# Fitting a nanobody to a Complex 1 LYR protein

An isoleucine on one of the target's helices is the meeting point for a nanobody's binding loops (CDRs) and its framework. The target is a Complex 1 LYR protein domain-containing protein from Saprolegniaceae. All structures and binding changes here come from a computational model judging predicted interfaces, not from measurement.

Target sequence: MAQQQKVLSLYRTMLRQAAQYENYTFRSYAQRRIKSDFHAKKSAAGAEAEAALAFGHDQLAILRRQVAISKLYPGEKSVMEGVRN

Starting nanobody: EVQLVESGGGLVQPGGSLTLSCAASGFISDDDVVAWYRQAPGKKRELVAGHIPGDLTRYMDSVKGRFTISRDNAKNSVYLQMNSLRAEDTAVYYCATWSWVGPRIEEVWGQGTLVTVSS

Modelled complex:
């Protein structure tokens, strides 16, 4: 169905965004949470599917902002920060 | 629900310094992402600095070497030390946090604090 394909496409996009987290432990955690949420909602239909799409789009926007933080340029303030980045 | 309140904004001369503070009403953990954004009049809000898991810090190019983001989890606070301020740093500065709560990321924003860099 078209709704189910939209839900699947949205969650695949979220997983691609989460894959860009630099910290491995946090990246793995985020991917597990996204997959778990998808499995819980994959059978949704009608109003439930519409709510799942709205939630997922909001979460994708939030996720993109969070991931964008990790992509900013590292500062020059300390050797410790430079080494760890 | 966590609420964020920024403070420390004000009028400062070019070359001066300010420390912005962001007080959270609830617990901030090492796994939370925290960041500062700013919005100048007529401009889009832009990401300035972030503190991400793994004790890593990130900065936009124009502020690197001048700004330092830090956090004190014991005080549930986030800071932005701003040095060598320039006129283009004039903006409303916003604190934001991201936390996982169940299956969702919760994003929280403060109300903003005005920084004016002028002679």

Residues are numbered sequentially along each chain, not by an antibody scheme. Every mutation is in the binder, and each mutant is built from and compared with the incumbent, the best design so far.

## Arginine in place of Thr57, valine in place of Trp100

In CDR2, Thr57 grazes target Pro74, while Trp100 in CDR3 lies against target Phe26, Tyr29, Ala30 and Arg33. What happens when the first grows and the second shrinks?

Prediction: The pair is disfavored, and the model cannot place the binder reliably. Valine probably covers too little of the helix, though the arginine may share the blame.

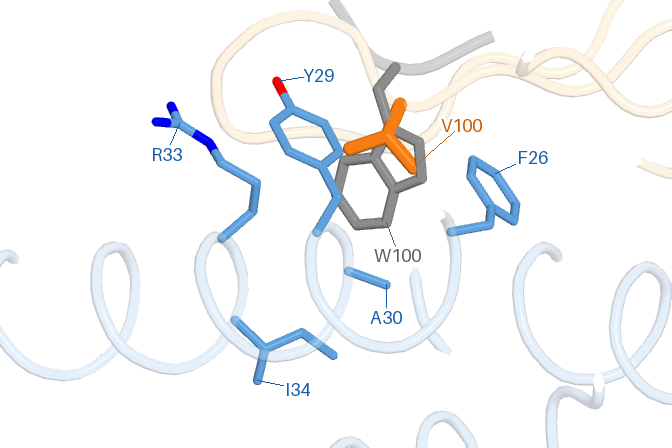
Valine (orange) in place of Trp100 (gray), with target Phe26, Tyr29, Ala30 and Arg33 (blue). In every panel, a dashed line is a polar contact in that particular model; some don't hold up in repeat predictions, and the text doesn't count them.

## Serine in place of Arg58

Arg58 in CDR2 forms a salt bridge with target Glu22, hydrogen-bonds to the Ser70 backbone, and touches Ile69, Ser70, Leu72 and Pro74. Can a small polar residue serve here?

Prediction: Computed binding is weaker, with no dependable pose. Serine has neither arginine's charge nor its reach, which likely matters.

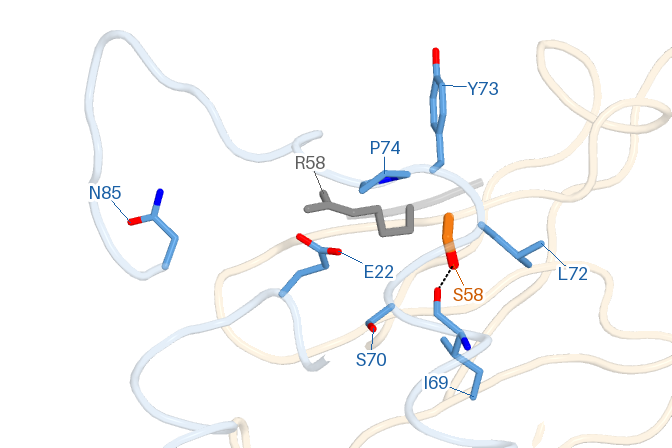
Serine in place of Arg58, near target Glu22, Ser70, Leu72 and Pro74.

## Proline in place of Gly102, leucine in place of Ile105

These CDR3 residues hydrogen-bond through their backbones, Gly102 to target Arg33 and Ile105 to target Gln59. Ile105 also contacts target Ile62 and Leu63. How does a stiffer loop with a reshaped side chain fare?

Prediction: The calculation favors this mutant, which becomes the incumbent. Pro102 rests against Arg33 without the hydrogen bond, while Leu105 keeps the old contacts and adds target Gln66. Elsewhere, binder Lys64 bonds to the target's Pro74 backbone, and binder Glu107 settles against target Arg65. Either rigidity or better packing could be responsible.

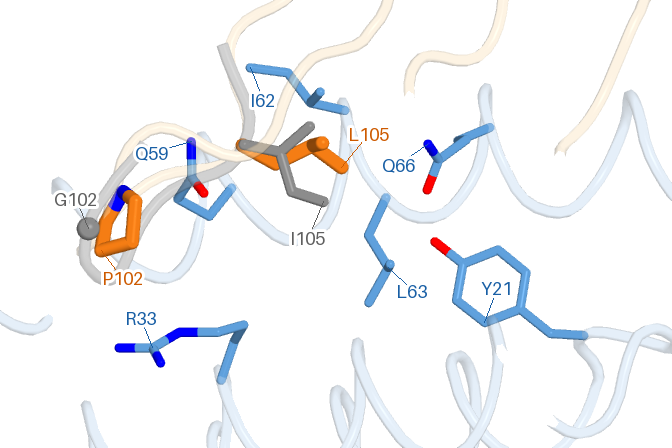
Proline in place of Gly102 and leucine in place of Ile105, with target Arg33, Gln59, Ile62, Leu63 and Gln66.

## Arginine in place of Leu56, tryptophan in place of Glu107

Leu56 in CDR2 has no consistent partner in the incumbent. Glu107 in CDR3 touches target Ile62 and Arg65, forming a salt bridge with the latter. Do larger side chains suit these positions?

Prediction: Together they are predicted to be very harmful, and no clear pose emerges. Trading a charge pair for a bulky ring is a plausible cause, but neither mutation is tested alone.

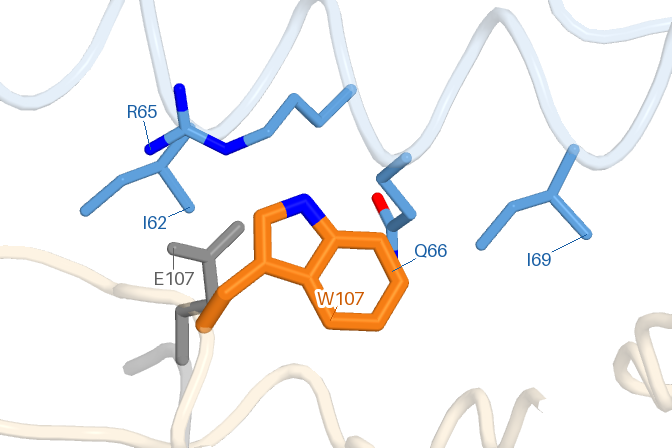
Tryptophan in place of Glu107, laid onto the earlier pose beside target Ile62 and Arg65.

## Aspartate in place of Pro103

Pro103 in CDR3 only brushes target Asp37, Phe55 and Gln59. Does a position so lightly engaged matter?

Prediction: Predicted binding is stronger, and the mutation is carried forward. Asp103 itself just skims target Arg33 and Phe55, but the backbones of binder Val101 and Pro102 now hydrogen-bond to Arg33. Removing the second of two consecutive prolines may let the loop turn toward that arginine, perhaps helped by the negative charge.

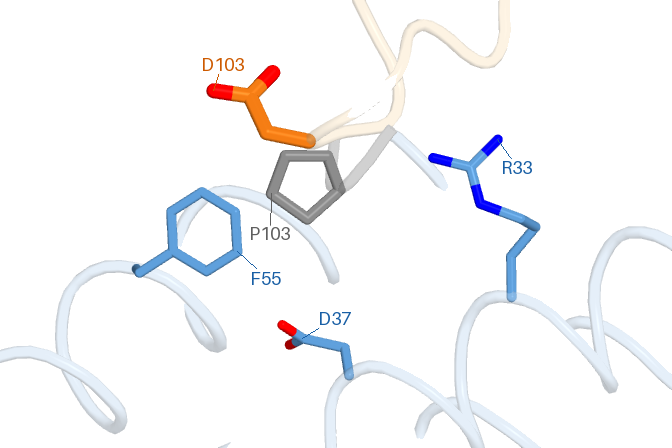
Aspartate in place of Pro103, with target Arg33, Asp37 and Phe55.

## Proline in place of Trp100

Trp100 now covers target Tyr29, Ala30 and Arg33. Can CDR3 use a compact, rigid ring here?

Prediction: The mutant is strongly disfavored. The binder adopts a different pose, with Pro100 against target Arg64, Val67 and Ala68 and its backbone bonded to Gln17. This suggests that the broad tryptophan ring helps anchor the original arrangement.

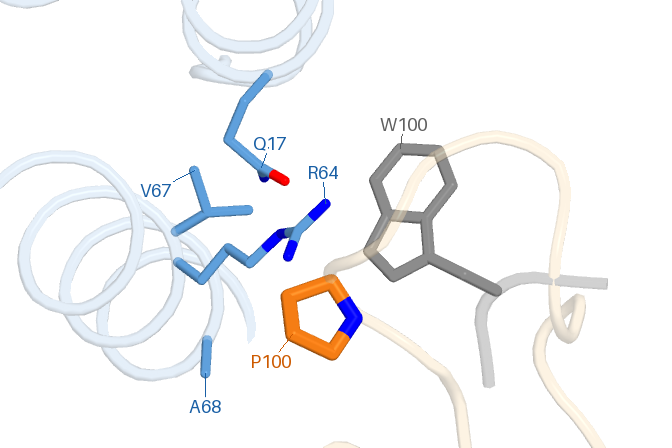
Proline in place of Trp100, with the old binder laid onto the new pose near target Gln17, Arg64, Val67 and Ala68.

## Serine in place of Arg104

Arg104 in CDR3 leans on target Phe55. Is a short side chain enough?

Prediction: Modelled binding is much weaker, and the binder's position becomes uncertain. Arginine can lay its long chain and flat, charged tip against an aromatic ring, which serine probably cannot reach.

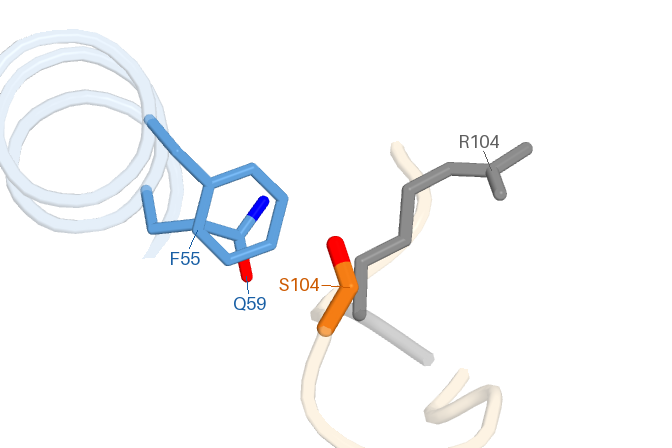
Serine in place of Arg104, laid onto the earlier pose beside target Phe55 and Gln59.

## Leucine in place of Arg58

Binder Arg58 combines polar bonds to target Glu22 and Ser70 with packing against Ser70, Leu72 and Pro74. Would a purely hydrophobic residue do?

Prediction: The calculation strongly disfavors it. Leu58 touches target Ser70, Leu72, Tyr73 and Pro74, but makes neither the salt bridge nor the hydrogen bond. Packing alone appears insufficient.

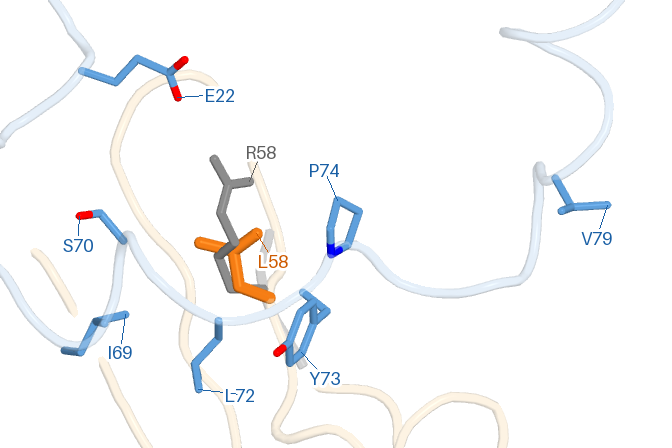
Leucine in place of Arg58, with target Glu22, Ser70, Leu72, Tyr73 and Pro74.

## Serine in place of Asp103, aspartate in place of Glu107

Binder Asp103 lightly contacts target Arg33 and Phe55, while Glu107 lies along target Ile62 and pairs with Arg65. What follows from removing one CDR3 acid and shortening another?

Prediction: The combination is predicted to be very harmful, leaving no trustworthy pose. Aspartate may be too short to pair well with Arg65, or serine may unsettle the loop near Arg33. The two effects cannot be separated.

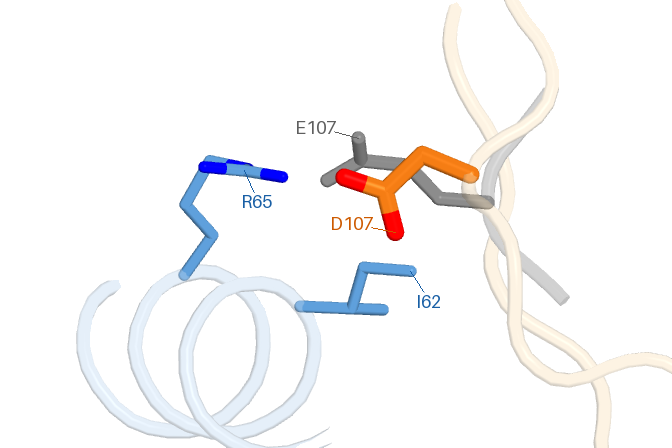
Aspartate in place of Glu107, laid onto the earlier pose beside target Ile62 and Arg65.

## Histidine in place of Arg104

The partner of binder Arg104, target Phe55, is aromatic. Does it welcome a small ring?

Prediction: Predicted binding is weaker. His104 still meets Phe55, so the contacts alone do not explain the drop. Histidine's shorter reach and usually neutral state may contribute.

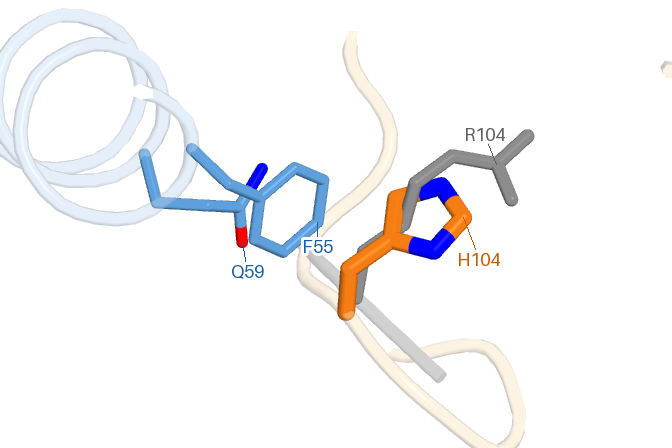
Histidine in place of Arg104, with target Phe55 and Gln59.

## Glutamate in place of Arg58

Binder Arg58 links target Glu22 with the stretch from Ser70 to Pro74. What if the side chain stays long and polar but reverses its charge?

Prediction: Computed binding is far weaker. The pose shifts, and Glu58 contacts target Leu72 and Tyr73, bonding to their backbones. Binder Tyr59 loses its backbone bond with Tyr73 and its contact with target Gly75. Repulsion from Glu22 may drive the rearrangement.

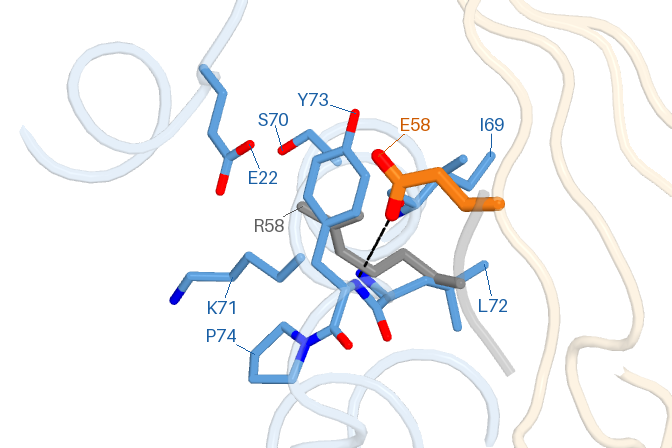
Glutamate in place of Arg58, with target Glu22, Ser70, Leu72 and Tyr73.

## Tyrosine in place of Arg104

Would a longer aromatic side chain than histidine reproduce the contact between binder Arg104 and target Phe55?

Prediction: Tyrosine is heavily disfavored, although it too rests on Phe55. Simply touching that ring seems inadequate, so arginine's charge or flexibility may be what counts.

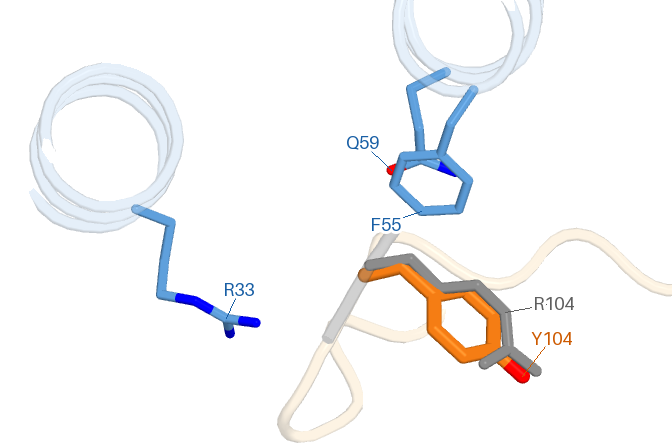
Tyrosine in place of Arg104, with target Arg33, Phe55 and Gln59.

## Isoleucine in place of Trp100

Binder Trp100 spreads over target Tyr29, Ala30 and Arg33. Can a branched hydrophobic residue take over?

Prediction: This mutation is expected to be very harmful, and the model finds no convincing placement. As with valine and proline, the missing feature is probably a large, flat surface.

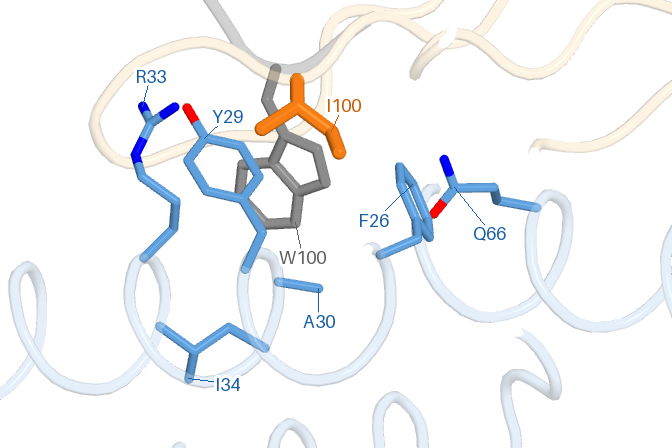
Isoleucine in place of Trp100, laid onto the earlier pose near target Phe26, Tyr29, Ala30 and Arg33.

## Histidine in place of Val33

In CDR1, binder Val33 sits among target Phe26, Gln66 and Ile69. How does a polar ring fare in this largely hydrophobic spot?

Prediction: It is predicted to be helpful, and the mutant becomes the incumbent. His33 retains those neighbors, reaches target Tyr21 and hydrogen-bonds to Gln66. Binder Leu47 also gains contact with target Ala68, and binder Ile52 with Ile69. Histidine seems to suit the mixed surface, offering a ring to the aromatics and a nitrogen to the amide.

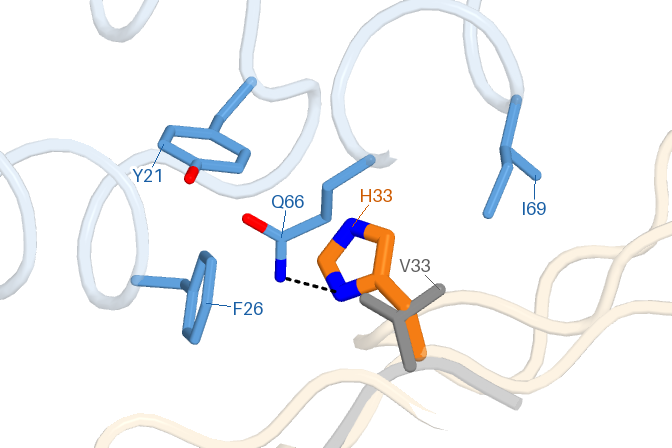
Histidine in place of Val33, with target Tyr21, Phe26, Gln66 and Ile69.

## Threonine in place of Asp31

Asp31 in CDR1 abuts target Phe26. Does an uncharged residue make a difference beside that ring?

Prediction: The mutation is predicted to be harmless but brings no clear gain, so the incumbent keeps Asp31. Thr31 also touches Phe26, suggesting that this contact does not depend on charge.

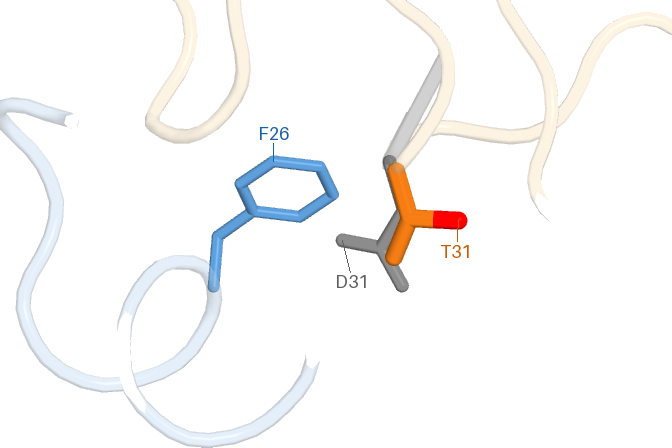
Threonine in place of Asp31, beside target Phe26.

## Asparagine in place of Tyr59, tyrosine in place of Asp103

Binder Tyr59 in CDR2 bonds backbone to backbone with target Tyr73 and lies against Gly75. Binder Asp103 sits at the fringe of target Arg33 and Phe55. What if one loop loses a ring and the other gains one?

Prediction: Modelled binding is much weaker, without a reliable pose. Asparagine could still make the backbone bond, so lost packing or crowding at position 103 may be at fault. Neither is isolated.

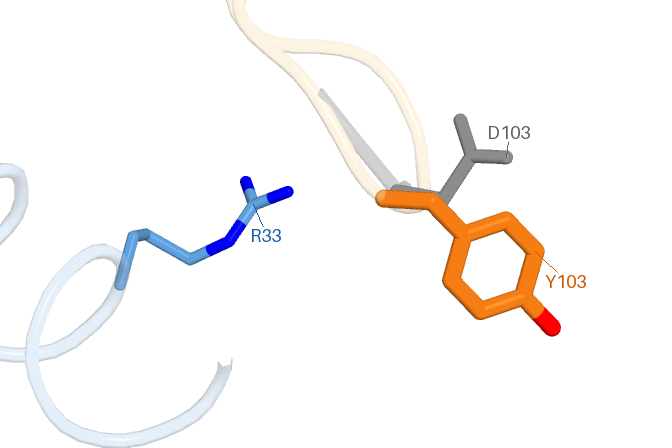
Tyrosine in place of Asp103, laid onto the earlier pose beside target Arg33.

## Tyrosine in place of both Trp98 and Arg104

In CDR3, Trp98 contacts target Arg65, Gln66 and Ile69, and Arg104 contacts target Phe55. How do two tyrosines compare?

Prediction: The calculation disfavors the pair. Tyr98 keeps the old partners and adds target Ile62, while Tyr104 stays on Phe55. Tyr104 is the likelier culprit, being strongly disfavored alone in an earlier incumbent, but the effect of Tyr98 itself remains unknown.

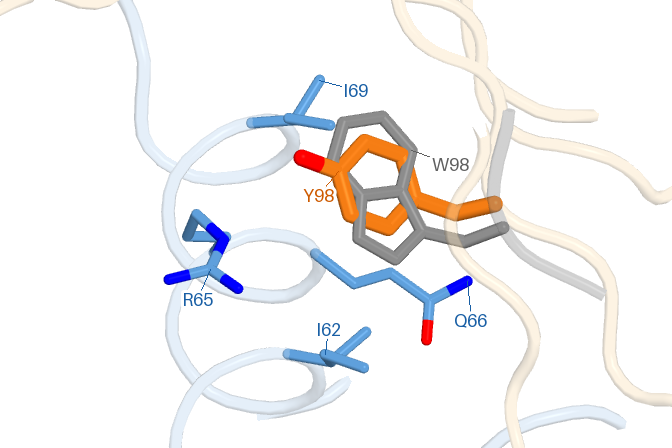
Tyrosine in place of Trp98, with target Ile62, Arg65, Gln66 and Ile69.

## Tryptophan in place of Arg104

Binder Arg104 has target Phe55 as its steady partner. What does the largest aromatic side chain do there?

Prediction: Predicted binding is far weaker. Yet Trp104 touches target Tyr11, Ile34, Asp37, Phe55 and Gln59, and hydrogen-bonds to Asp37. Meanwhile, binder Pro53 loses contact with target Phe26. Accommodating the ring may disturb the wider fit, so more local contacts need not mean a better design.

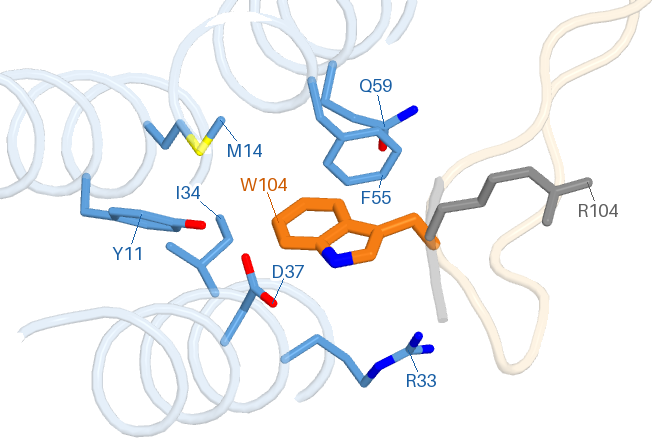
Tryptophan in place of Arg104, with target Tyr11, Ile34, Asp37, Phe55 and Gln59.

## The final design and what the target wants

The best design carries histidine in place of Val33, proline in place of Gly102, aspartate in place of Pro103 and leucine in place of Ile105. Its predicted binding is much stronger than that of the start, and its interface is modelled with confidence.

Final nanobody: EVQLVESGGGLVQPGGSLTLSCAASGFISDDDHVAWYRQAPGKKRELVAGHIPGDLTRYMDSVKGRFTISRDNAKNSVYLQMNSLRAEDTAVYYCATWSWVPDRLEEVWGQGTLVTVSS

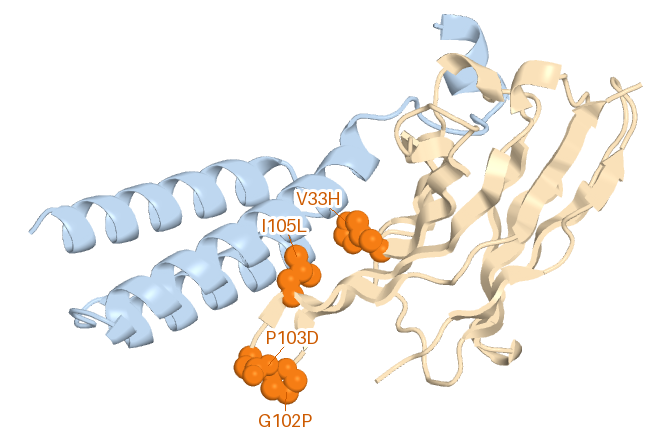
The whole final complex, with the target pale blue, the binder pale orange and the side chains that differ from the start as orange spheres.

The predictions favor a binder that surrounds target Ile69, here with His33, Ala35, Leu47, Ile52 and Trp98. Within that cluster, they prefer histidine to valine at position 33, where a polar ring can also bond to target Gln66.

Three binder positions resist every replacement tried. The calculation favors arginine at 58, joining target Glu22 to the Ser70 backbone, and tryptophan at 100, covering the helix around target Tyr29 and Ala30. It also favors arginine at 104 against target Phe55, even over aromatics that keep the contact.

In CDR3, the favored loop offers its backbone to target Arg33 and Gln59, with Asp103 supported individually and Pro102 and Leu105 only as a pair. Paired mutations likewise suggest keeping binder Glu107 opposite target Arg65, and binder Tyr59 along target Tyr73 and Gly75. Binder position 31 accepts either aspartate or threonine.

The predictions argue against removing or reversing the charge at 58, shrinking the side chain at 100, and putting serine or an aromatic ring at 104.